# A nanobody against a basic, helical surface of FtsJ

A surface that mixes lysine and arginine with hydrophobic side chains poses an awkward chemical problem. Covering its nonpolar groups also strips water from nearby charges, and a binder must somehow repay that cost. The surface considered here is largely helical and belongs to the Cohnella protein annotated as cell division protein FtsJ, of which the sequence may represent a single domain.

Target sequence: MKNLFLDDKRVAPDGYVLVKSVRQCIEYLERNAVARLSLDYNLGKNKPKGYRVALYMVRRKKFPPHITIHSNSPRGRMKMYRLLARHKPKGVSLEIRPLPTPLK

Starting nanobody: EVQLVESGGGVVQPGGSLRLSCVASRITFSRNVMAWYRQTPGNQRDWLATILNDGSTNYADSVKGRFTVSRDNAKNTVYLQMNSLRPEDTALYYCRDEDKDYWGQGTLVTVSS

The two are predicted to dock like this:
Amino acid sequence: MKNLFLDDKRVAPDGYVLVKSVRQCIEYLERNAVARLSLDYNLGKNKPKGYRVALYMVRRKKFPPHITIHSNSPRGRMKMYRLLARHKPKGVSLEIRPLPTPLK
Amino acid sequence: EVQLVESGGGVVQPGGSLRLSCVASRITFSRNVMAWYRQTPGNQRDWLATILNDGSTNYADSVKGRFTVSRDNAKNTVYLQMNSLRPEDTALYYCRDEDKDYWGQGTLVTVSS
């Protein structure tokens, strides 16, 4: 199983596959078994937000066992957290671990 | 551009019932996650209920057992059946398309003698 990190600017942590868009993230989730998923909310100007990946998981009823929301957007991370918390199966872990705003 | 229009609000006595409707224009929302929220003056919007594209539902504890969300995809409509209404259910009720992040303009429900 793989670890997946959705972020348009940050470098992925060691052992994580980087995807930079909602489309890339969903395609990866469709094709691969993912153990850990870490989500950002803001993925660039005029780009779909990471909330769309959370909706995908809810619609398909397909959740990685461990989900982290690393967005430093207070509103964005709470939108994702509330949606996932309302709908995730028992045994799926969900946590918020905000990261600093990327420099450059 | 999606437009969501809520209707069915009104004045009802405590213990009464109302059925709210939310009609979407310009889209078929059979694939979309739809939700109901409510808001009282000076407060944030409170989530009440969600209905998934497959018809499965989840409810906030405050309304579980009293409110039922349903959908009729042929009519692009989501419903909220509200039973055993209480004065604290008085609010502006919104539907939301969670996929598109669109809100309706709300329908007012007043529960009073």

Residues are numbered sequentially along each chain, without an antibody numbering scheme. Every structure and every effect on binding described here is computed, and none is measured. Each variant is built on the best design so far, called the working design, and is compared with it.

## Polar contacts of the binding loops

If Asp99Ser is made in the binder's CDR3, predicted binding goes down. Asp99 lies against the target's Leu55 and forms a salt bridge with its Arg59, whereas the variant has no reliable bound arrangement. Serine is shorter and uncharged, so loss of the ion pair is a likely cause.

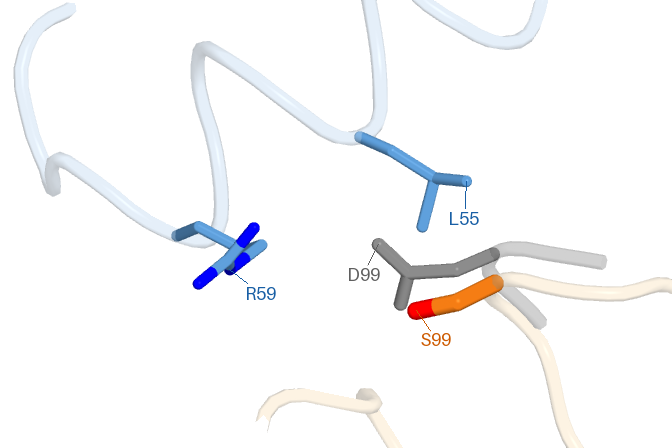
Asp99Ser beside target Leu55 and Arg59, with the old side chain gray, the new one orange and target residues blue. Dashes in these pictures mark polar contacts in a single prediction; a bond that most other predictions lack is treated as absent in the text.

The combination of Arg31Tyr, Asn58His and Asp99Trp lowers predicted affinity. Originally, binder Arg31 grazes target Arg59 and binder Asn58 rests on target His87. The variant cannot be placed with confidence. It again gives up the Asp99 charge, although any of the three larger ring systems could be responsible.

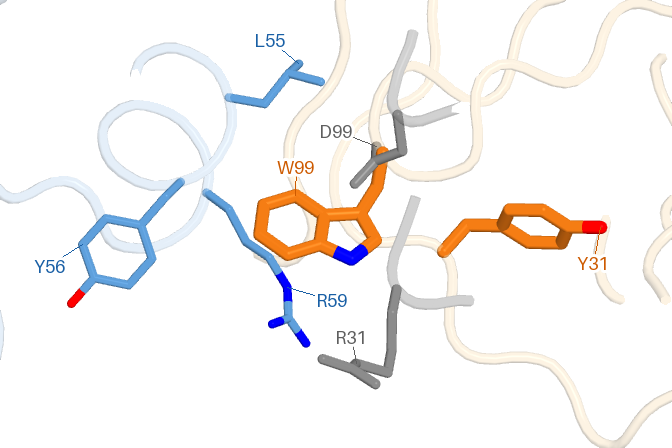
Asp99Trp and Arg31Tyr with target Leu55, Tyr56 and Arg59.

For Glu98Asn, in CDR3, the prediction is in a word worse. Glu98 makes a hydrogen bond to target Tyr51, and the variant yields no dependable complex. Asparagine can also form hydrogen bonds, but it may be too short to reach the same region.

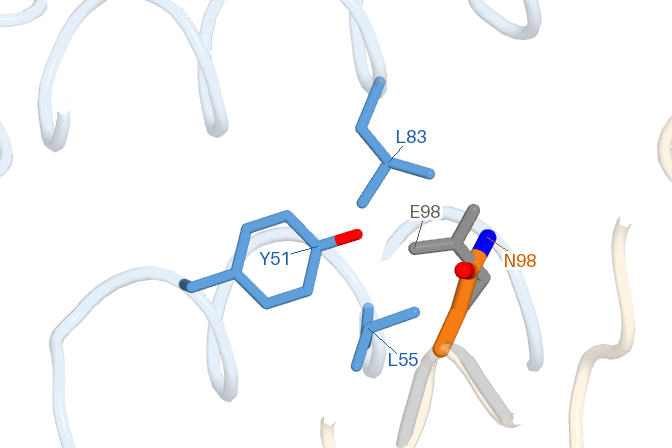
Glu98Asn, laid onto the earlier pose, with target Tyr51, Leu55 and Leu83.

Asp54Tyr, in CDR2, pushes modelled binding downward. The aspartate pairs with Lys61 in a target loop, and with tyrosine the binder's position becomes uncertain. A bulky, neutral ring is presumably a poor substitute for a carboxylate beside this lysine.

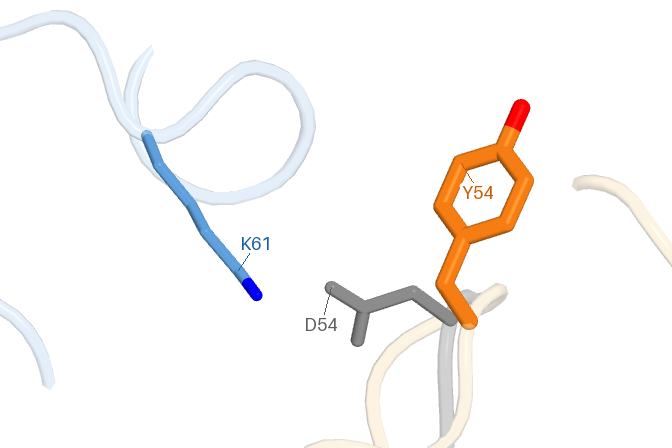
Asp54Tyr, laid onto the earlier pose, with target Lys61.

Together, Thr28Ile, Arg31Glu, Met34Phe and Lys100Asp appear unfavorable to predicted binding. Of the original residues, only Arg31 reaches the target, and only marginally. No convincing complex emerges, and the old contacts do not explain why. The working design remains the starting sequence.

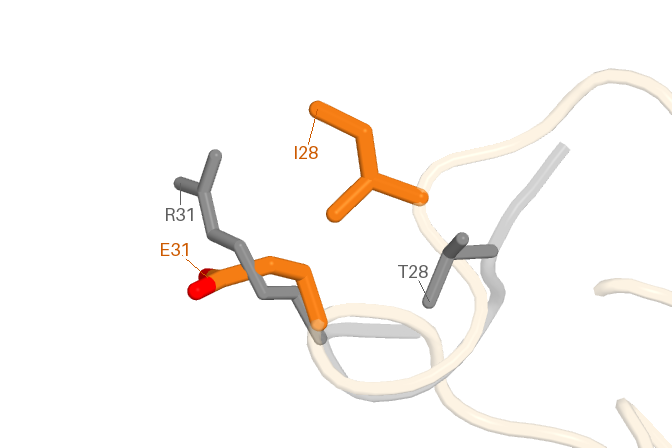
Arg31Glu and Thr28Ile, laid onto the earlier pose, with no target residue near enough to draw.

If Glu98Ile is introduced, computed binding falls. Isoleucine cannot keep the side-chain hydrogen bond to target Tyr51, and the binding mode is left unresolved. Since the polar asparagine also fares poorly, shape may matter here: both replacements are shorter than glutamate and branch closer to the backbone.

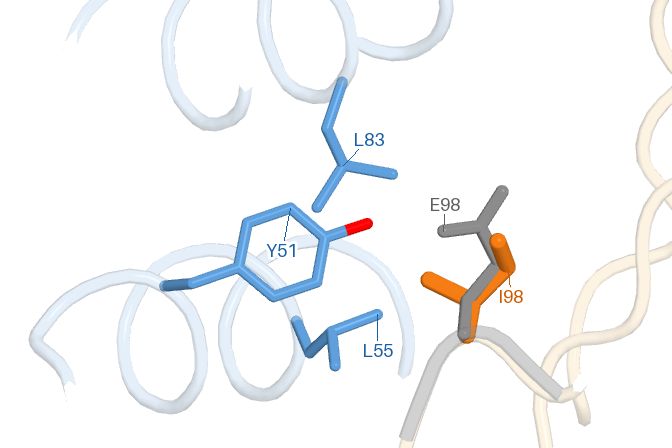
Glu98Ile, laid onto the earlier pose, with target Tyr51, Leu55 and Leu83.

## The helix bearing Leu55, Val58 and Arg59

Val33Ile, in CDR1, raises predicted affinity greatly. Valine contacts target Leu55 and Arg59, while isoleucine settles against Val58 of the same helix. The backbone of binder Glu98 also gains a hydrogen bond to target Tyr51. One additional carbon thus seems to improve the seating of the binder beyond the mutated site. This variant becomes the working design.

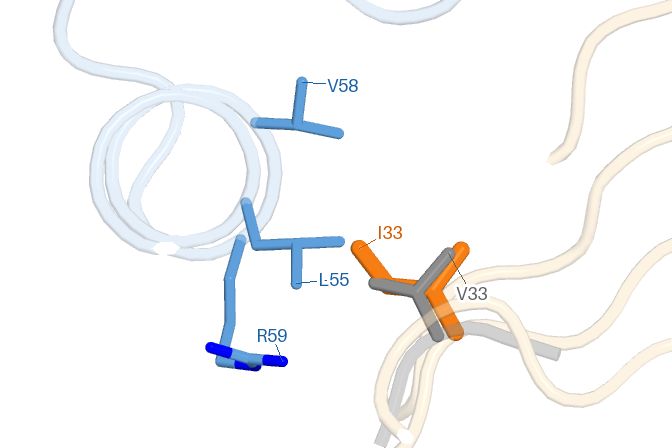
Val33Ile with target Leu55, Val58 and Arg59.

The set Thr28Ile, Arg31Lys, Asn53Asp and Thr57Lys is best summarized as neutral in the prediction. Binder Asn53 only brushes target Arg59, whereas Asp53 lies against it and forms a salt bridge. Position 31 stays marginal, and positions 28 and 57 make no lasting contact. The new ion pair brings no net gain in this company, and the set is not retained.

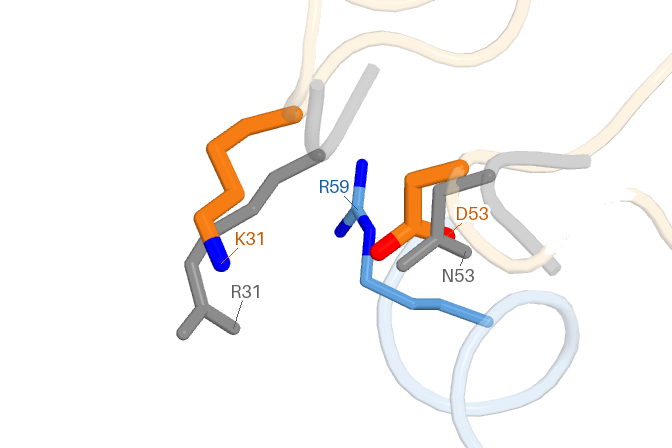
Asn53Asp and Arg31Lys with target Arg59.

Combining Leu52Ile, Asp54Glu and Glu98His drives predicted binding sharply downward. In the working design these binder positions engage target Val58, Lys61 and Tyr51, respectively. The variant has no trustworthy pose. Two of the mutations preserve chemical class but alter branching or reach, and their effects cannot be separated from that of the histidine.

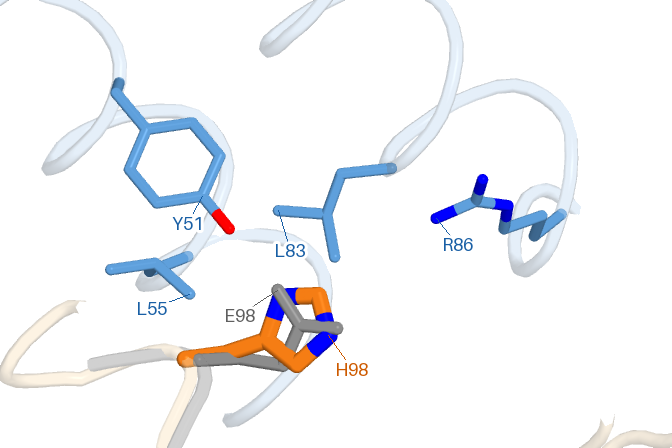
Glu98His, laid onto the earlier pose, with target Tyr51, Leu55, Leu83 and Arg86.

The group Ile33Val, Asn53Asp, Ser56Thr and Asp99Glu proves strongly unfavorable to modelled binding. It alters the residues that pack against target Val58, hydrogen-bond to Lys61 (binder Ser56) and pair with Arg59, and no clear complex remains. Reversing the beneficial mutation at position 33 probably contributes, though the others may add to the loss.

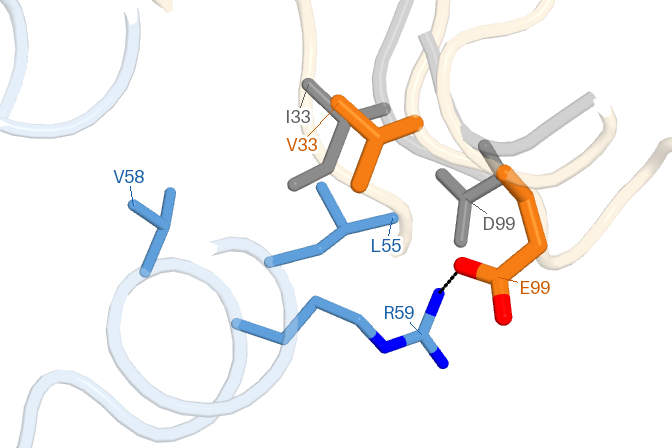
Ile33Val and Asp99Glu with target Leu55, Val58 and Arg59.

## His87 and the margins of the site

If Thr50Arg is made in CDR2, predicted binding drops steeply. Thr50 both touches and hydrogen-bonds to target His87, while the arginine variant cannot be positioned reliably. A long cationic side chain is probably hard to accommodate here, particularly with target Arg86 nearby.

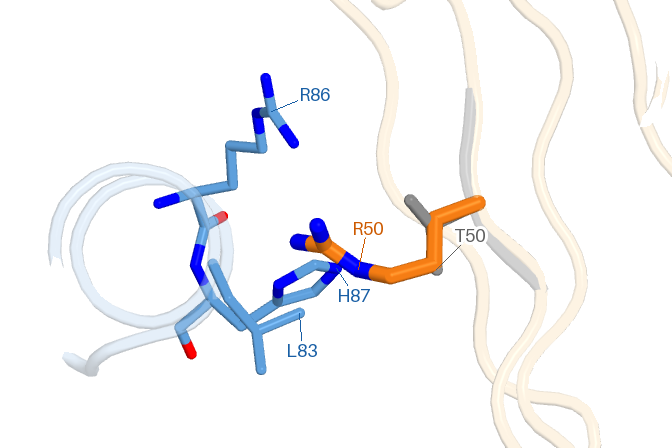
Thr50Arg, laid onto the earlier pose, with target Leu83, Arg86 and His87.

Thr50His, Ser56Ile and Asp99Gly together lower computed affinity severely. The replaced residues make polar contacts with target His87, Lys61 and Arg59, respectively, and the variant lacks a well-defined binding mode. With interactions disturbed across the site, no one mutation can be blamed.

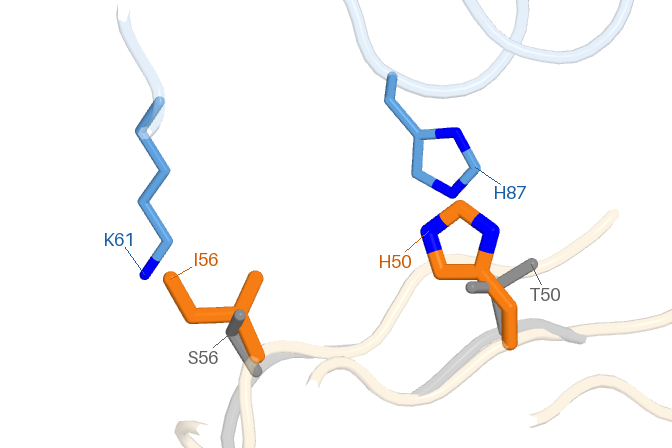
Thr50His and Ser56Ile, laid onto the earlier pose, with target Lys61 and His87.

For Lys100Asp, in CDR3, the predicted verdict is better. The lysine has no stable partner, whereas the aspartate just reaches the target's Arg52, and neighboring binder Asp99 regains contact with target Leu55. So faint a new contact suggests that the benefit comes partly from reversing a charge near a basic surface. The mutation, seen earlier within an unfavorable group, joins the working design.

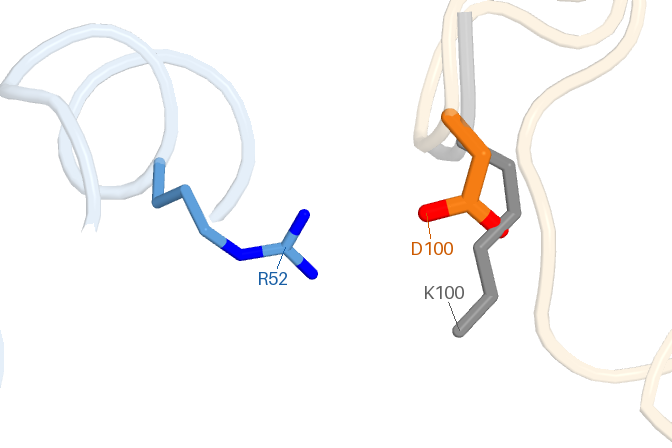
Lys100Asp with target Arg52.

Thr50Leu, Leu52Arg and Asn53Asp together leave modelled binding about where it was. Leu50 keeps contact with target His87 but loses the hydrogen bond, while binder Asn58 gains one to that histidine and Trp47 packs against it. Binder Arg52 exchanges leucine's packing on target Val58 for a hydrogen bond to its backbone, and extends along Arg59 and Lys61, close to the lysine's like charge. Position 53 stays against target Arg59, now joined by Ile33. Gains and costs may cancel, and the working design is unchanged.

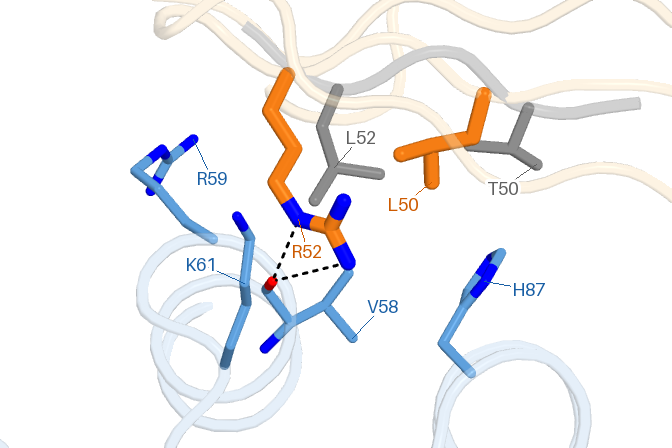
Leu52Arg and Thr50Leu with target Val58, Arg59, Lys61 and His87.

## The Lys61 loop and the Tyr51 flank

Leu52Arg and Asn53Asp, combined with Asp101Glu, appear favorable to predicted binding. Binder Arg52 again bonds to the backbone of target Val58, and here lies along Val58, Arg59 and Lys61. Asp53 and Ile33 contact target Arg59. In CDR3, Glu101 preserves the aspartate's salt bridge to target Lys79 while shifting its packing from that lysine to Tyr51. Binder Arg96 is no longer close to target Lys79 and Arg86, which may relieve repulsion, although Asp99 loses contact with Leu55. This variant differs from the preceding one at both 50 and 101, so the glutamate cannot take sole credit. All three mutations are carried forward.

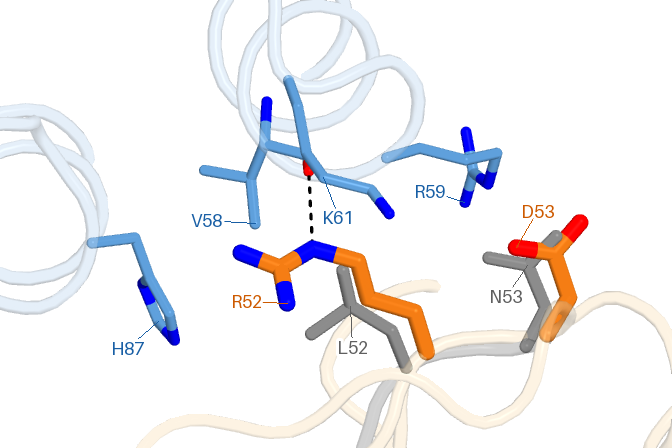
Leu52Arg and Asn53Asp with target Val58, Arg59, Lys61 and His87.

If Ser56Leu is made in CDR2, expected binding declines markedly. The serine hydroxyl hydrogen-bonds to target Lys61, and no credible complex is obtained with leucine. A larger, nonpolar group probably crowds the lysine while offering it no partner, consistent with the poor showing of the groups containing threonine or isoleucine here.

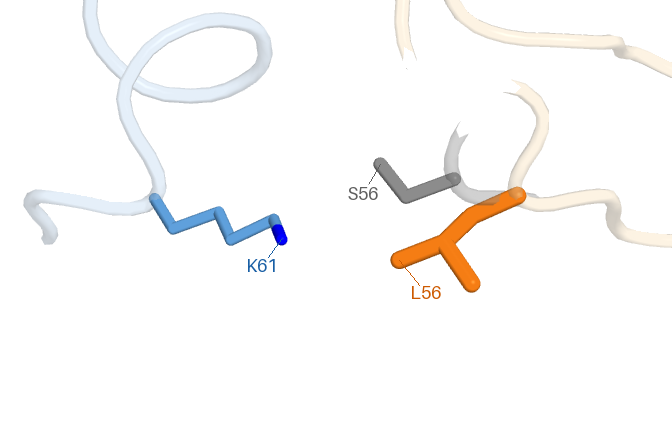
Ser56Leu with target Lys61.

Asn32His, in CDR1, keeps predicted affinity essentially unchanged. Neither side chain makes a persistent contact with the target, which may explain the indifference. The mutation is not adopted on its own.

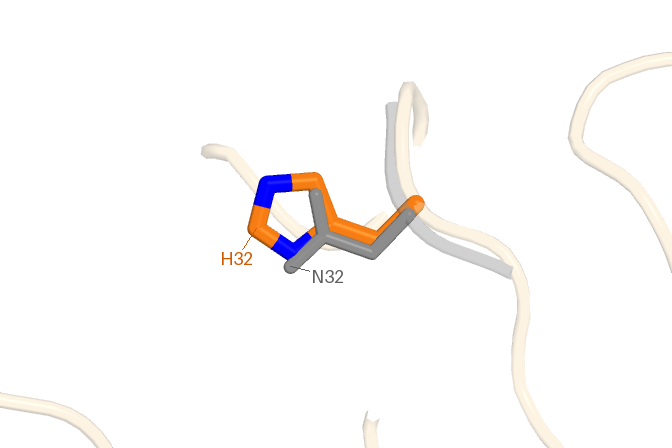
Asn32His, with no target residue near enough to draw.

The combination of Asn32His, Met34Phe, Thr50Leu and Glu98Met is, by prediction, better. Positions 32 and 34 remain out of steady contact. Leu50 gives up threonine's hydrogen bond but still lies against target His87, as Trp47 now does. Met98 loses the side-chain hydrogen bond to target Tyr51 and keeps the backbone one. Its long, unbranched chain may preserve the fit of glutamate in a way that asparagine and isoleucine do not. Elsewhere, binder Ile33 shifts from target Val58 to Leu55, and Asp53 forms a salt bridge with Arg59. The gain belongs to the set as a whole, which is retained.

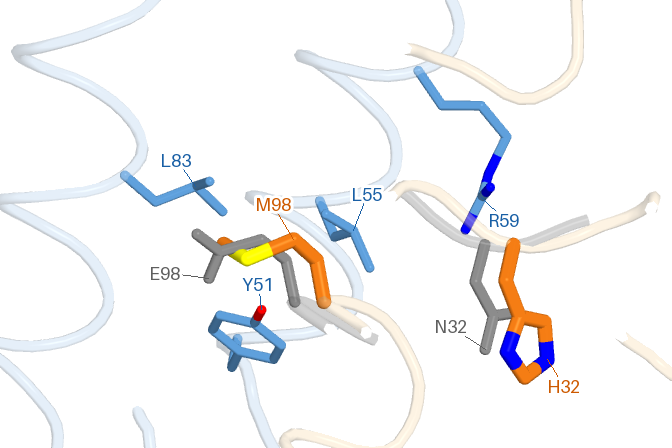
Glu98Met and Asn32His with target Tyr51, Leu55, Arg59 and Leu83.

## What the target asks of a binder

This last variant is the best overall, with a confidently modelled interface and far stronger predicted binding than the starting nanobody.

Final design: EVQLVESGGGVVQPGGSLRLSCVASRITFSRHIFAWYRQTPGNQRDWLALIRDDGSTNYADSVKGRFTVSRDNAKNTVYLQMNSLRPEDTALYYCRDMDDEYWGQGTLVTVSS

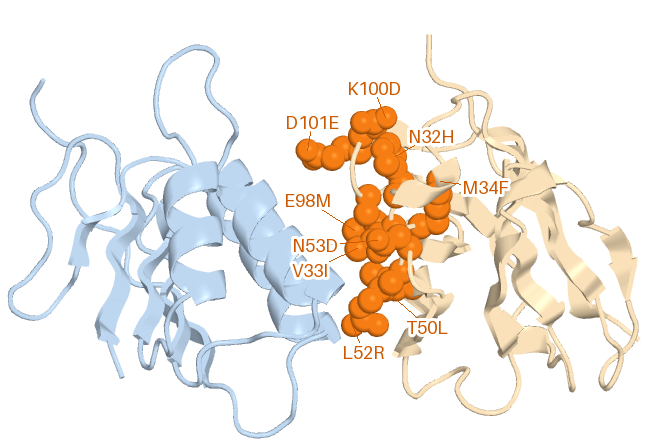
The final complex, with the target pale blue, the binder pale orange and side chains that differ from the start as orange spheres.

The predictions favor hydrophobic packing bordered by well-placed acids. Isoleucine at binder position 33, the largest isolated gain, covers the target helix at Leu55 and Arg59. Asp53 and Asp99 pair with target Arg59, Asp54 and the small, polar Ser56 hold Lys61, and Glu101 meets Lys79. Aspartate is also preferred to lysine at the peripheral position 100.

Around target Arg86 and His87, the modelled interface uses the binder's framework residues Tyr37 and Trp47, together with Asn58 and either threonine or leucine at position 50. Position 98 appears to suit a long, unbranched side chain, with its backbone bonded to target Tyr51. Positive charge is not excluded, since binder Arg52 is accommodated where it can bond to the backbone of target Val58, though its benefit is never isolated.

The predictions argue against removing the acids at binder positions 54 and 99, placing arginine at 50, adding nonpolar bulk at 56, or using short or branched side chains at 98.